# Antibody edits against the putative mRNA interferase YoeB from Cytophagales

Target (residues written without a prefix): MKSQRSVKRDITFSLKALGDLQSWMTENPKIAQKIAEFAEECARTPFDGKGKPEPLKHGIYKTYWSRRLETGHRFIYKVDDSAVYIASCKGHYDDK

Starting Fv (heavy chain H:, light chain L:, each numbered sequentially): VH: EVQLVESGGVLVKPGGSLKLSCAASGFTFNRHAMSWVRQTPEKRLEWVATISHNSDNIYYTDDVKGRFTVSRDNARNNLFLQMSHLRSEDTGIYYCSRRDFNPVFAFWGRGTTLTVSS VL: DIQMTQSPTSLSVSVGETVTITCRISENVDINLAWYQQKEGKSPQLLVYAADNLADGVPSRFSGSGSGTQYSLKINSLQSEDFGNYYCQHAKSYPYTFGGGTKVEIK

Predicted starting complex, target first:
């Protein structure tokens, strides 16, 4: 019966993540576009979709999620029912 | 410390209406989504409704759509559940809960008991 | 809707025993799985979130594990205050559903 509908969420960028997005607008606008697409998708379906979303198990981003933007670069976020909180969208961290 | 206190549960006849309230304190209420969860007499837990921090997004379990309305007053730190066309299957303990990251039901109130019976 | 099956439905155990409760789920929930404890006459309380992270104030004798479609809650050296009901709950997508519960009672 019932739809498995995703919670629709606001999107929040940290100052670091916003700076990352701004850098991509200059360096490679296609990646900036992908960040916007991931943000929109995460607002609806934060744990499934493009970029091979996976939970992070170690370090300062333990229990956050990651989607792959590009070789060496990740979209890192956490989620509640009100918002997707984007912590970083440039660079890679070590989940070990 | 987070405190959630539900009230308004009573005995109601089928088809009746009732409004539940939840008073919240000990946290920044307007930054958190809130939910109602009910517990049946058989001890099953059922999610009922969720309302985002600013009321822009509201979701209901299918059983209650069109009959229940969740709302909040962020100025007074209150969560509400307006119920109508009550059925015997709505009988249970109604908990108000603060939603947190990894979307869990992190804090629960004491509950208020609704009985729907002839 | 995502189906949640807890086993066992009940346990009769003594203080000091080790208890394992299992939650099987109809689809992959990607560690979006929580455990709650409800003592008699009280409201539920969060024990474990994101499959294996203890909530604040939860004793280290509790642990969560699992991935994909199967998760477990383990209580090492059960204490008298641990008797009650335990519920799993997925947090992947609406509707959020709970397991049917496991009653842990004194032998």
């Amino acid at each position: 019966m019932k739809s498995q509908r995703s919670v629709k969420r606001d999107i929040t960028f940290s100052l670091k993540a916003l700076g990352d997005l701004q850098s991509w607008m200059t360096e490679n606008p296609k990646i900036a576009q992908k960040i916007a697409e991931f943000a929109e998708e995460c607002a609806r379906t934060p744990f499934d979709g493009k970029g091979k979303p996976e939970p992070l198990k170690h370090g300062i981003y333990k229990t956050y999620w990651s989607r792959r933007l590009e070789t060496g670069h990740r979209f890192i976020y956490k989620v509640d029912d009100s918002a997707v909180y984007i912590a970083s969208c440039k660079g890679h961290y070590d989940d070990k | 410390e987070v405190q959630l206190v539900e009230s308004g549960g009573v005995l109601v006849k089928p088809g009746g209406s009732l409004k539940l309230s939840c008073a919240a304190s000990g946290f920044t209420f307007n930054r958190h989504a809130m939910s109602w969860v009910r517990q049946t007499p058989e001890k099953r837990l059922e999610w009922v409704a969720t309302i985002s921090h600013n009321s822009d997004n509201i979701y209901y379990t299918d059983d209650v759509k069109g009959r229940f309305t969740v709302s909040r007053d962020n100025a007074r730190n209150n969560l509400f559940l307006q119920m109508s066309h009550l059925r015997s299957e709505d009988t249970g303990i109604y908990y108000c809960s603060r939603r947190d990251f990894n979307p869990v039901f992190a804090f629960w109130g004491r509950g208020t008991t609704l009985t729907v019976s002839s | 809707d995502i189906q949640m099956t807890q086993s066992p439905t009940s346990l009769s155990v003594s203080v000091g025993e080790t208890v394992t409760i299992t939650c099987r789920i109809s689809e992959n929930v990607d560690i979006n799985l929580a455990w709650y404890q409800q003592k008699e006459g009280k409201s539920p309380q969060l024990l474990v979130y994101a499959a294996d992270n203890l909530a604040d104030g939860v004793p280290s004798r509790f642990s969560g594990s699992g991935s994909g479609t199967q998760y477990s809650l383990k209580i090492n050296s059960l204490q008298s205050e641990d008797f009650g009901n335990y519920y799993c709950q997925h947090a992947k997508s609406y509707p959020y559903t709970f397991g049917g519960g496991t009653k842990v009672e004194i032998k």

All structures and effects on binding described here were computed, not measured.

## Mutant 1

Together, H:D100Y, L:N32V and L:A91W were predicted to be harmful. In the starting design, H:D100 had grazed D80, while L:N32 packed against loop residue F47 and L:A91 brushed it. Tryptophan may have crowded that spot, but the mutant had no reliable pose to confirm this.

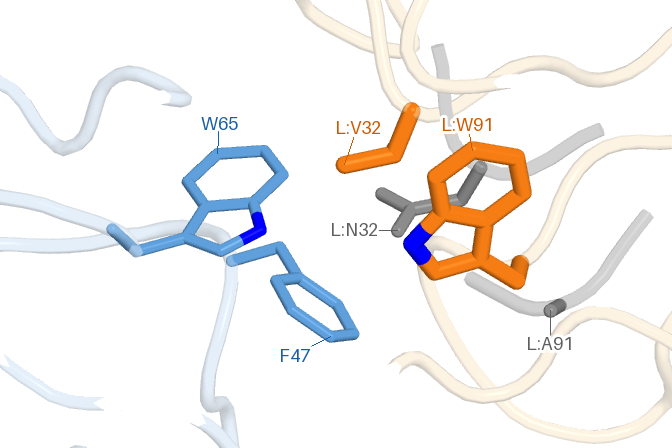
L:N32V and L:A91W near F47 and W65, with old side chains gray, new ones orange and target residues blue. Throughout, dashed lines are the polar contacts of just the one model drawn; the text goes by what most predictions agree on, which may be fewer bonds.

## Mutant 2

With H:A33K, H:F101R and L:A91W, computed binding fell sharply. H:A33 had rested against D81, and H:F101 in CDR-H3 against K78, D80 and Y85. The new pose was uncertain, though arginine would plausibly have traded aromatic packing for repulsion from K78.

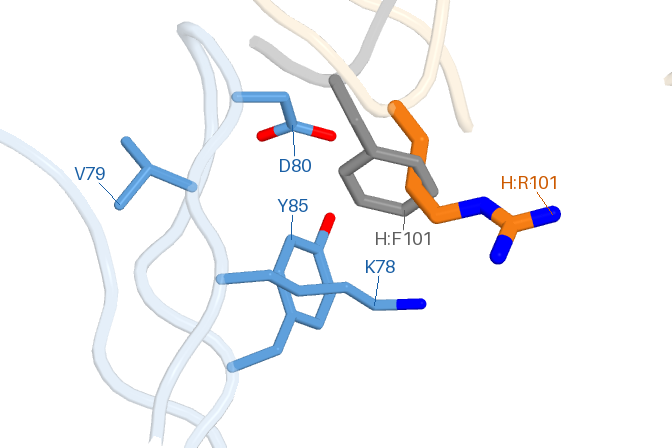
H:F101R laid onto the earlier pose, beside K78, V79, D80 and Y85.

## Mutant 3

Computed binding went down with H:T50E, L:K92P and L:Y96L. Originally, H:T50 packed against D81, L:Y96 hydrogen-bonded to it, and L:K92 formed a salt bridge with D48. No dependable pose emerged, but glutamate may have been unwelcome beside the acidic D81.

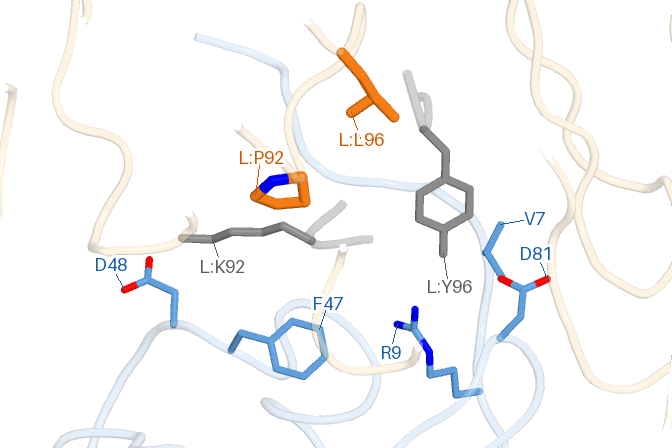
L:K92P and L:Y96L with V7, R9, F47, D48 and D81.

## Mutant 4

The pair H:N102L and L:K92Y was predicted to be very harmful. H:N102 had made a backbone-to-backbone hydrogen bond with strand residue V79, which leucine could in principle keep, whereas tyrosine could not replace the salt bridge to D48. An unresolved pose left the cause open.

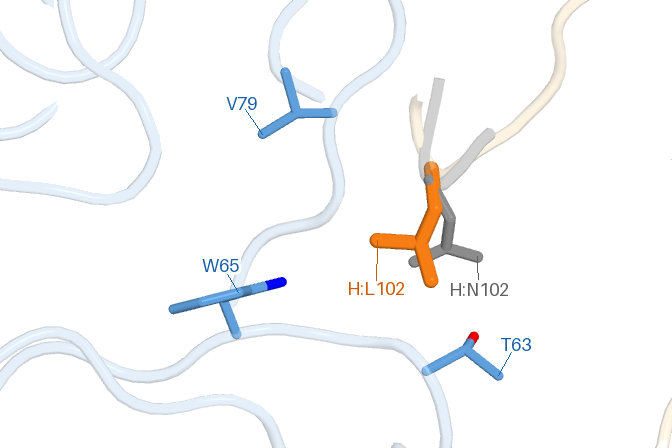
H:N102L near T63, W65 and V79.

## Mutant 5

H:H32Q with L:A91M lowered computed binding. The old residues had only skimmed S82 and F47, respectively, and the mutant could not be placed with confidence. Like tryptophan, methionine may have been too large for the L:A91 site. The starting design remained the best design so far.

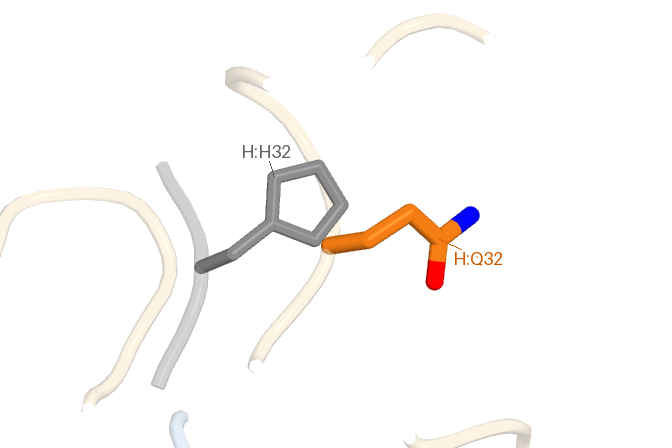
H:H32Q, with no target residue close enough to draw.

## Mutant 6

Combining H:Y59F, L:I31L and L:N32F raised computed binding greatly, and all three edits were carried forward. In CDR-L1, L:N32 had packed only against F47, whereas L:F32 reached R9, P46 and F47. L:I31 had lain against P55, and L:L31 now met F47 and D48. Wrapping the F47 loop in hydrophobic side chains probably helped, although no edit was tested alone.

The pose shifted, bringing H:N102 and L:A50 against F47 as well. H:F59 merely grazed R5, giving up the tyrosine's packing on V7 and hydrogen bond to the K8 backbone. H:A33 and H:T50 also stopped packing against D81.

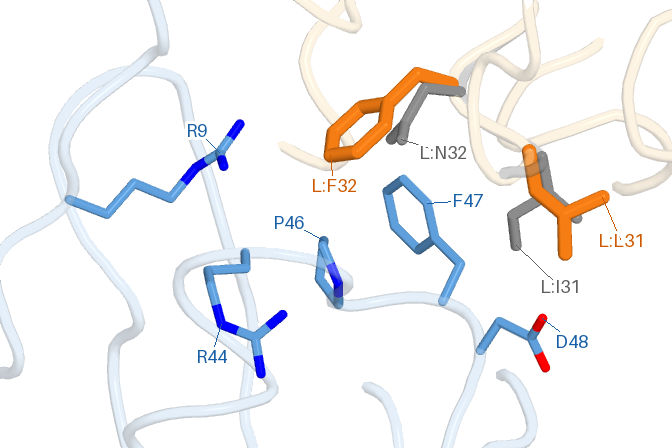
L:N32F and L:I31L beside R9, P46, F47 and D48, with the old binder laid onto the new pose.

## Mutant 7

The edits L:D30Q, L:S93E and L:Y94W were predicted to be harmful. L:Q30 packed against D48 where L:D30 had met T45. In CDR-L3, L:S93's hydrogen bond to Q4 disappeared, as did L:Y94's backbone bond with R5 and packing on V7. Their larger replacements made only glancing contacts, suggesting a poorer fit to the target's N-terminal segment. In the shifted pose, L:F32 also left R9.

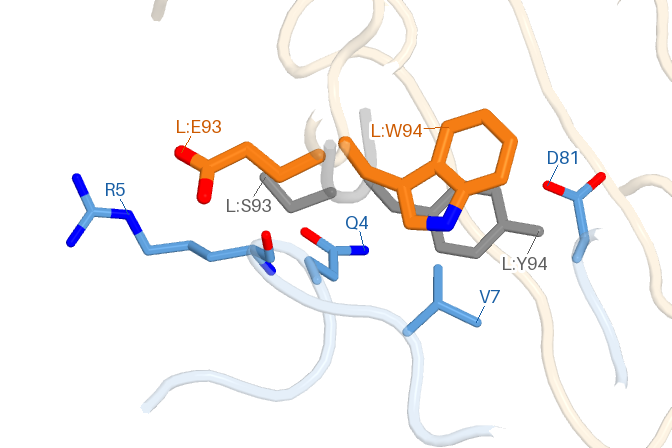
L:Y94W and L:S93E near Q4, R5, V7 and D81.

## Mutant 8

Computed binding dropped steeply with L:N53L and L:D56E in CDR-L2. L:N53 had packed against P55, and L:D56 had formed a salt bridge with K62. Glutamate kept the charge, so side-chain length or the loss of asparagine's polar group may have mattered, but the new pose was too uncertain to tell.

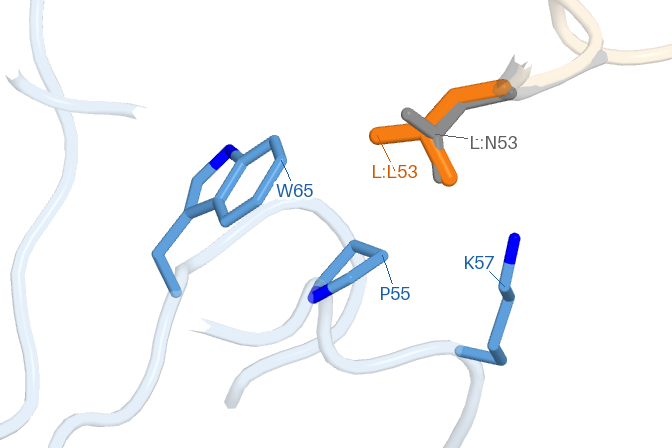
L:N53L laid onto the earlier pose, near P55, K57 and W65.

## Mutant 9

H:S52T and L:A91S were predicted to be helpful, and this mutant became the best design so far. Neither old residue had a stable target contact. Afterwards, H:T52 just reached S82, and L:S91 still had none. Elsewhere, H:N102 gained a hydrogen bond to the T63 backbone, so the benefit may have been indirect.

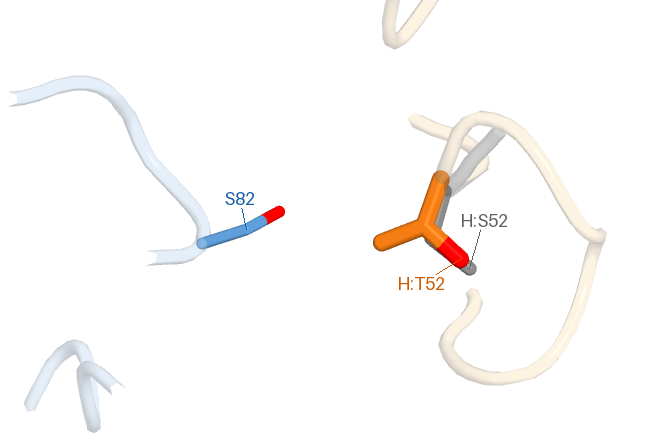
H:S52T beside S82.

## Mutant 10

Introducing L:Y49F and L:A50V sent computed binding down. Framework residue L:F49 packed against T63, which the tyrosine had only brushed. However, L:A50 had nestled against F47 and W65, whereas L:V50 only grazed W65. L:L31 also lost F47, and L:N53 lost P55. The branched valine may have held this surface away from the target.

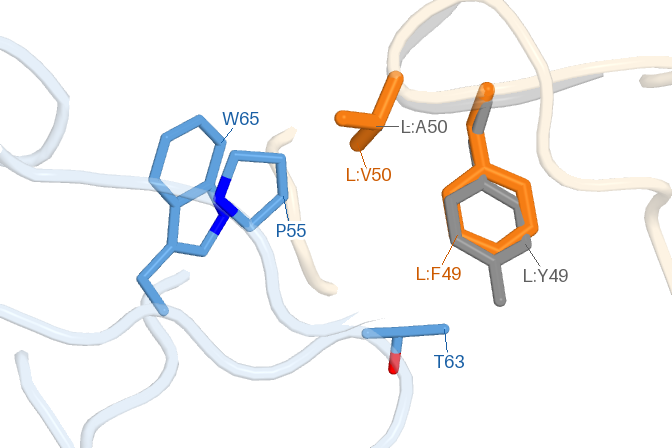
L:A50V and L:Y49F near P55, T63 and W65, with the old binder laid onto the new pose.

## Mutant 11

H:T52G plus H:R99H was predicted to be strongly harmful. H:T52 had lightly touched S82, while H:R99 formed a salt bridge with D81. No trustworthy pose was obtained, but histidine, shorter and mostly uncharged, would be unlikely to preserve that bridge.

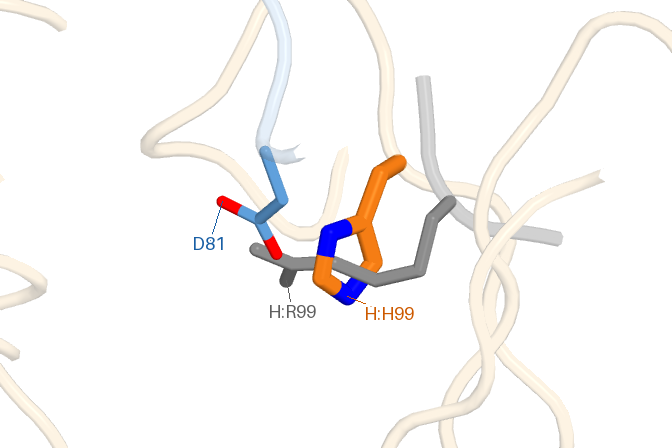
H:R99H near D81.

## Mutant 12

For H:F101L with L:Y96K, computed binding went far down. H:F101 had spanned K78, D80 and Y85, but leucine retained only K78, perhaps because this patch needs a broad ring. L:K96 replaced the tyrosine's hydrogen bond to D81 with faint contacts to V7 and D81, forming no salt bridge despite its charge.

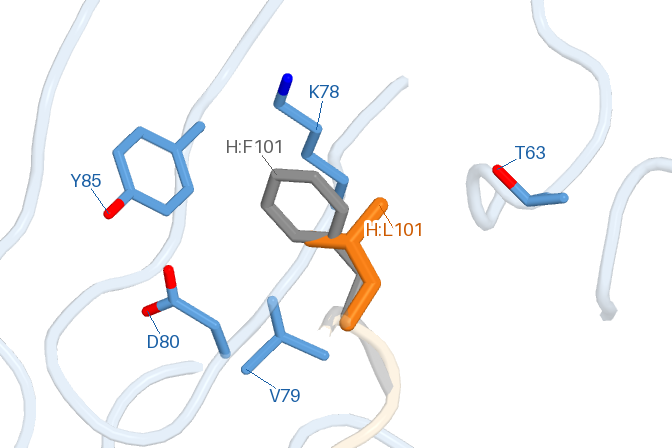
H:F101L with T63, K78, V79, D80 and Y85.

## Mutant 13

A large loss in computed binding followed H:P103F and L:Y96S. H:P103 had packed against D80, and H:F103 added F47, V79 and D81, while L:S96 lost the hydrogen bond to D81. The pose moved, and H:N102 lost its packing on F47 and hydrogen bonds to T63 and W65. New contacts, including H:H53 with D10, apparently did not compensate.

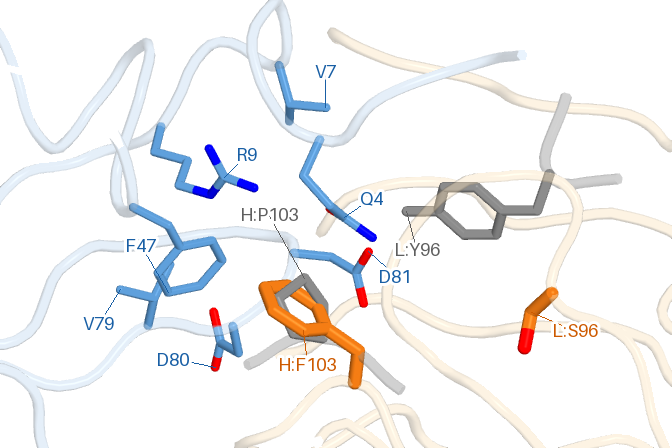
H:P103F and L:Y96S among V7, F47, V79, D80 and D81.

## Mutant 14

Computed binding went up with L:V29I and L:Y96F, and both edits were kept. Neither L:V29 nor L:I29 steadily touched the target. L:F96 gave up the hydrogen bond to D81 and only brushed V7 and D81, so the contacts did not explain the gain. They did suggest that the tyrosine's hydroxyl was dispensable.

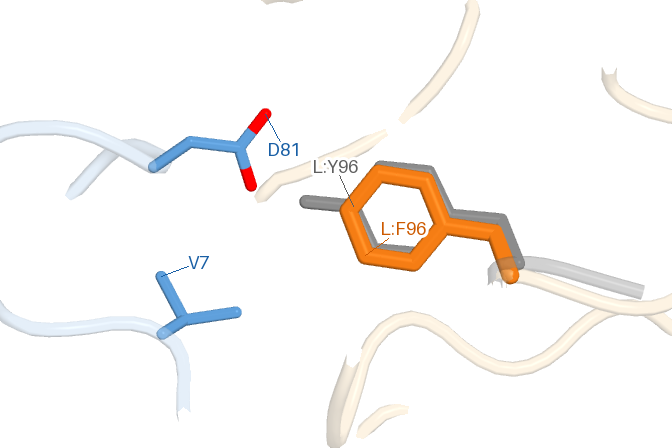
L:Y96F near V7 and D81.

## Mutant 15

The combination of L:L31A, L:F32L and L:F96V was predicted to be severely harmful. L:A31 lost the packing on F47 and D48 and only skimmed K57. L:L32 kept F47 and met W65 but released R9 and P46, while L:V96 lost the ring's light contacts. The pose shifted, separating H:N102 from F47 and W65. The smaller side chains probably covered the F47 loop too poorly.

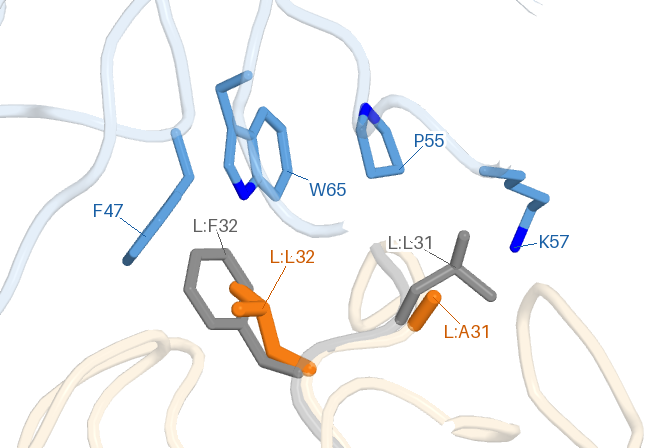
L:F32L and L:L31A near F47, P55, K57 and W65, with the old binder laid onto the new pose.

## What the target wants

Mutant 14 was the best design overall, with a confidently modelled interface and far stronger predicted binding than the start. It carried H:S52T, H:Y59F, L:V29I, L:I31L, L:N32F, L:A91S and L:Y96F.

Final design: VH: EVQLVESGGVLVKPGGSLKLSCAASGFTFNRHAMSWVRQTPEKRLEWVATITHNSDNIFYTDDVKGRFTVSRDNARNNLFLQMSHLRSEDTGIYYCSRRDFNPVFAFWGRGTTLTVSS VL: DIQMTQSPTSLSVSVGETVTITCRISENIDLFLAWYQQKEGKSPQLLVYAADNLADGVPSRFSGSGSGTQYSLKINSLQSEDFGNYYCQHSKSYPFTFGGGTKVEIK

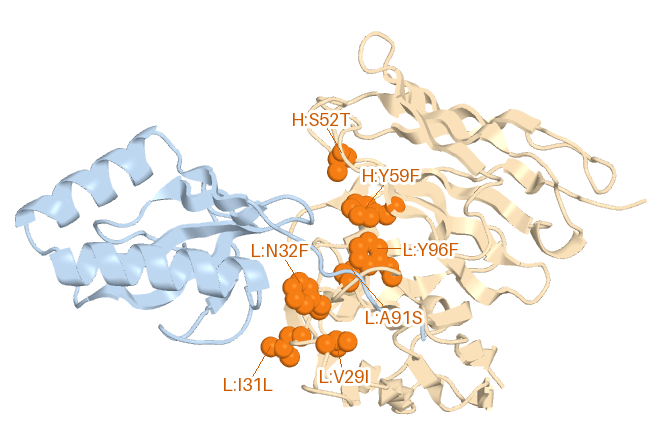
The final complex, with the target pale blue, the binder pale orange and side chains that differ from the start as orange spheres.

The predictions favor hydrophobic cover for the F47 loop, supplied by leucine at L:31 and phenylalanine at L:32, with a small alanine at L:50 against F47 and W65. In CDR-H3, they favor arginine at H:99 for D81, an aromatic ring at H:101 for K78, D80 and Y85, and proline at H:103. Asparagine at H:102 links F47, W65 and the V79 backbone. Around the edges, they favor keeping L:S93 for Q4, L:Y94 for R5 and V7, L:N53 for P55 and K57, and L:D56 for K62.

The predictions argue against bulky residues at L:50, L:91 and H:103, and against losing the rings at L:32, L:96 and H:101. Because every mutant combined edits, these preferences for individual positions remain inferences.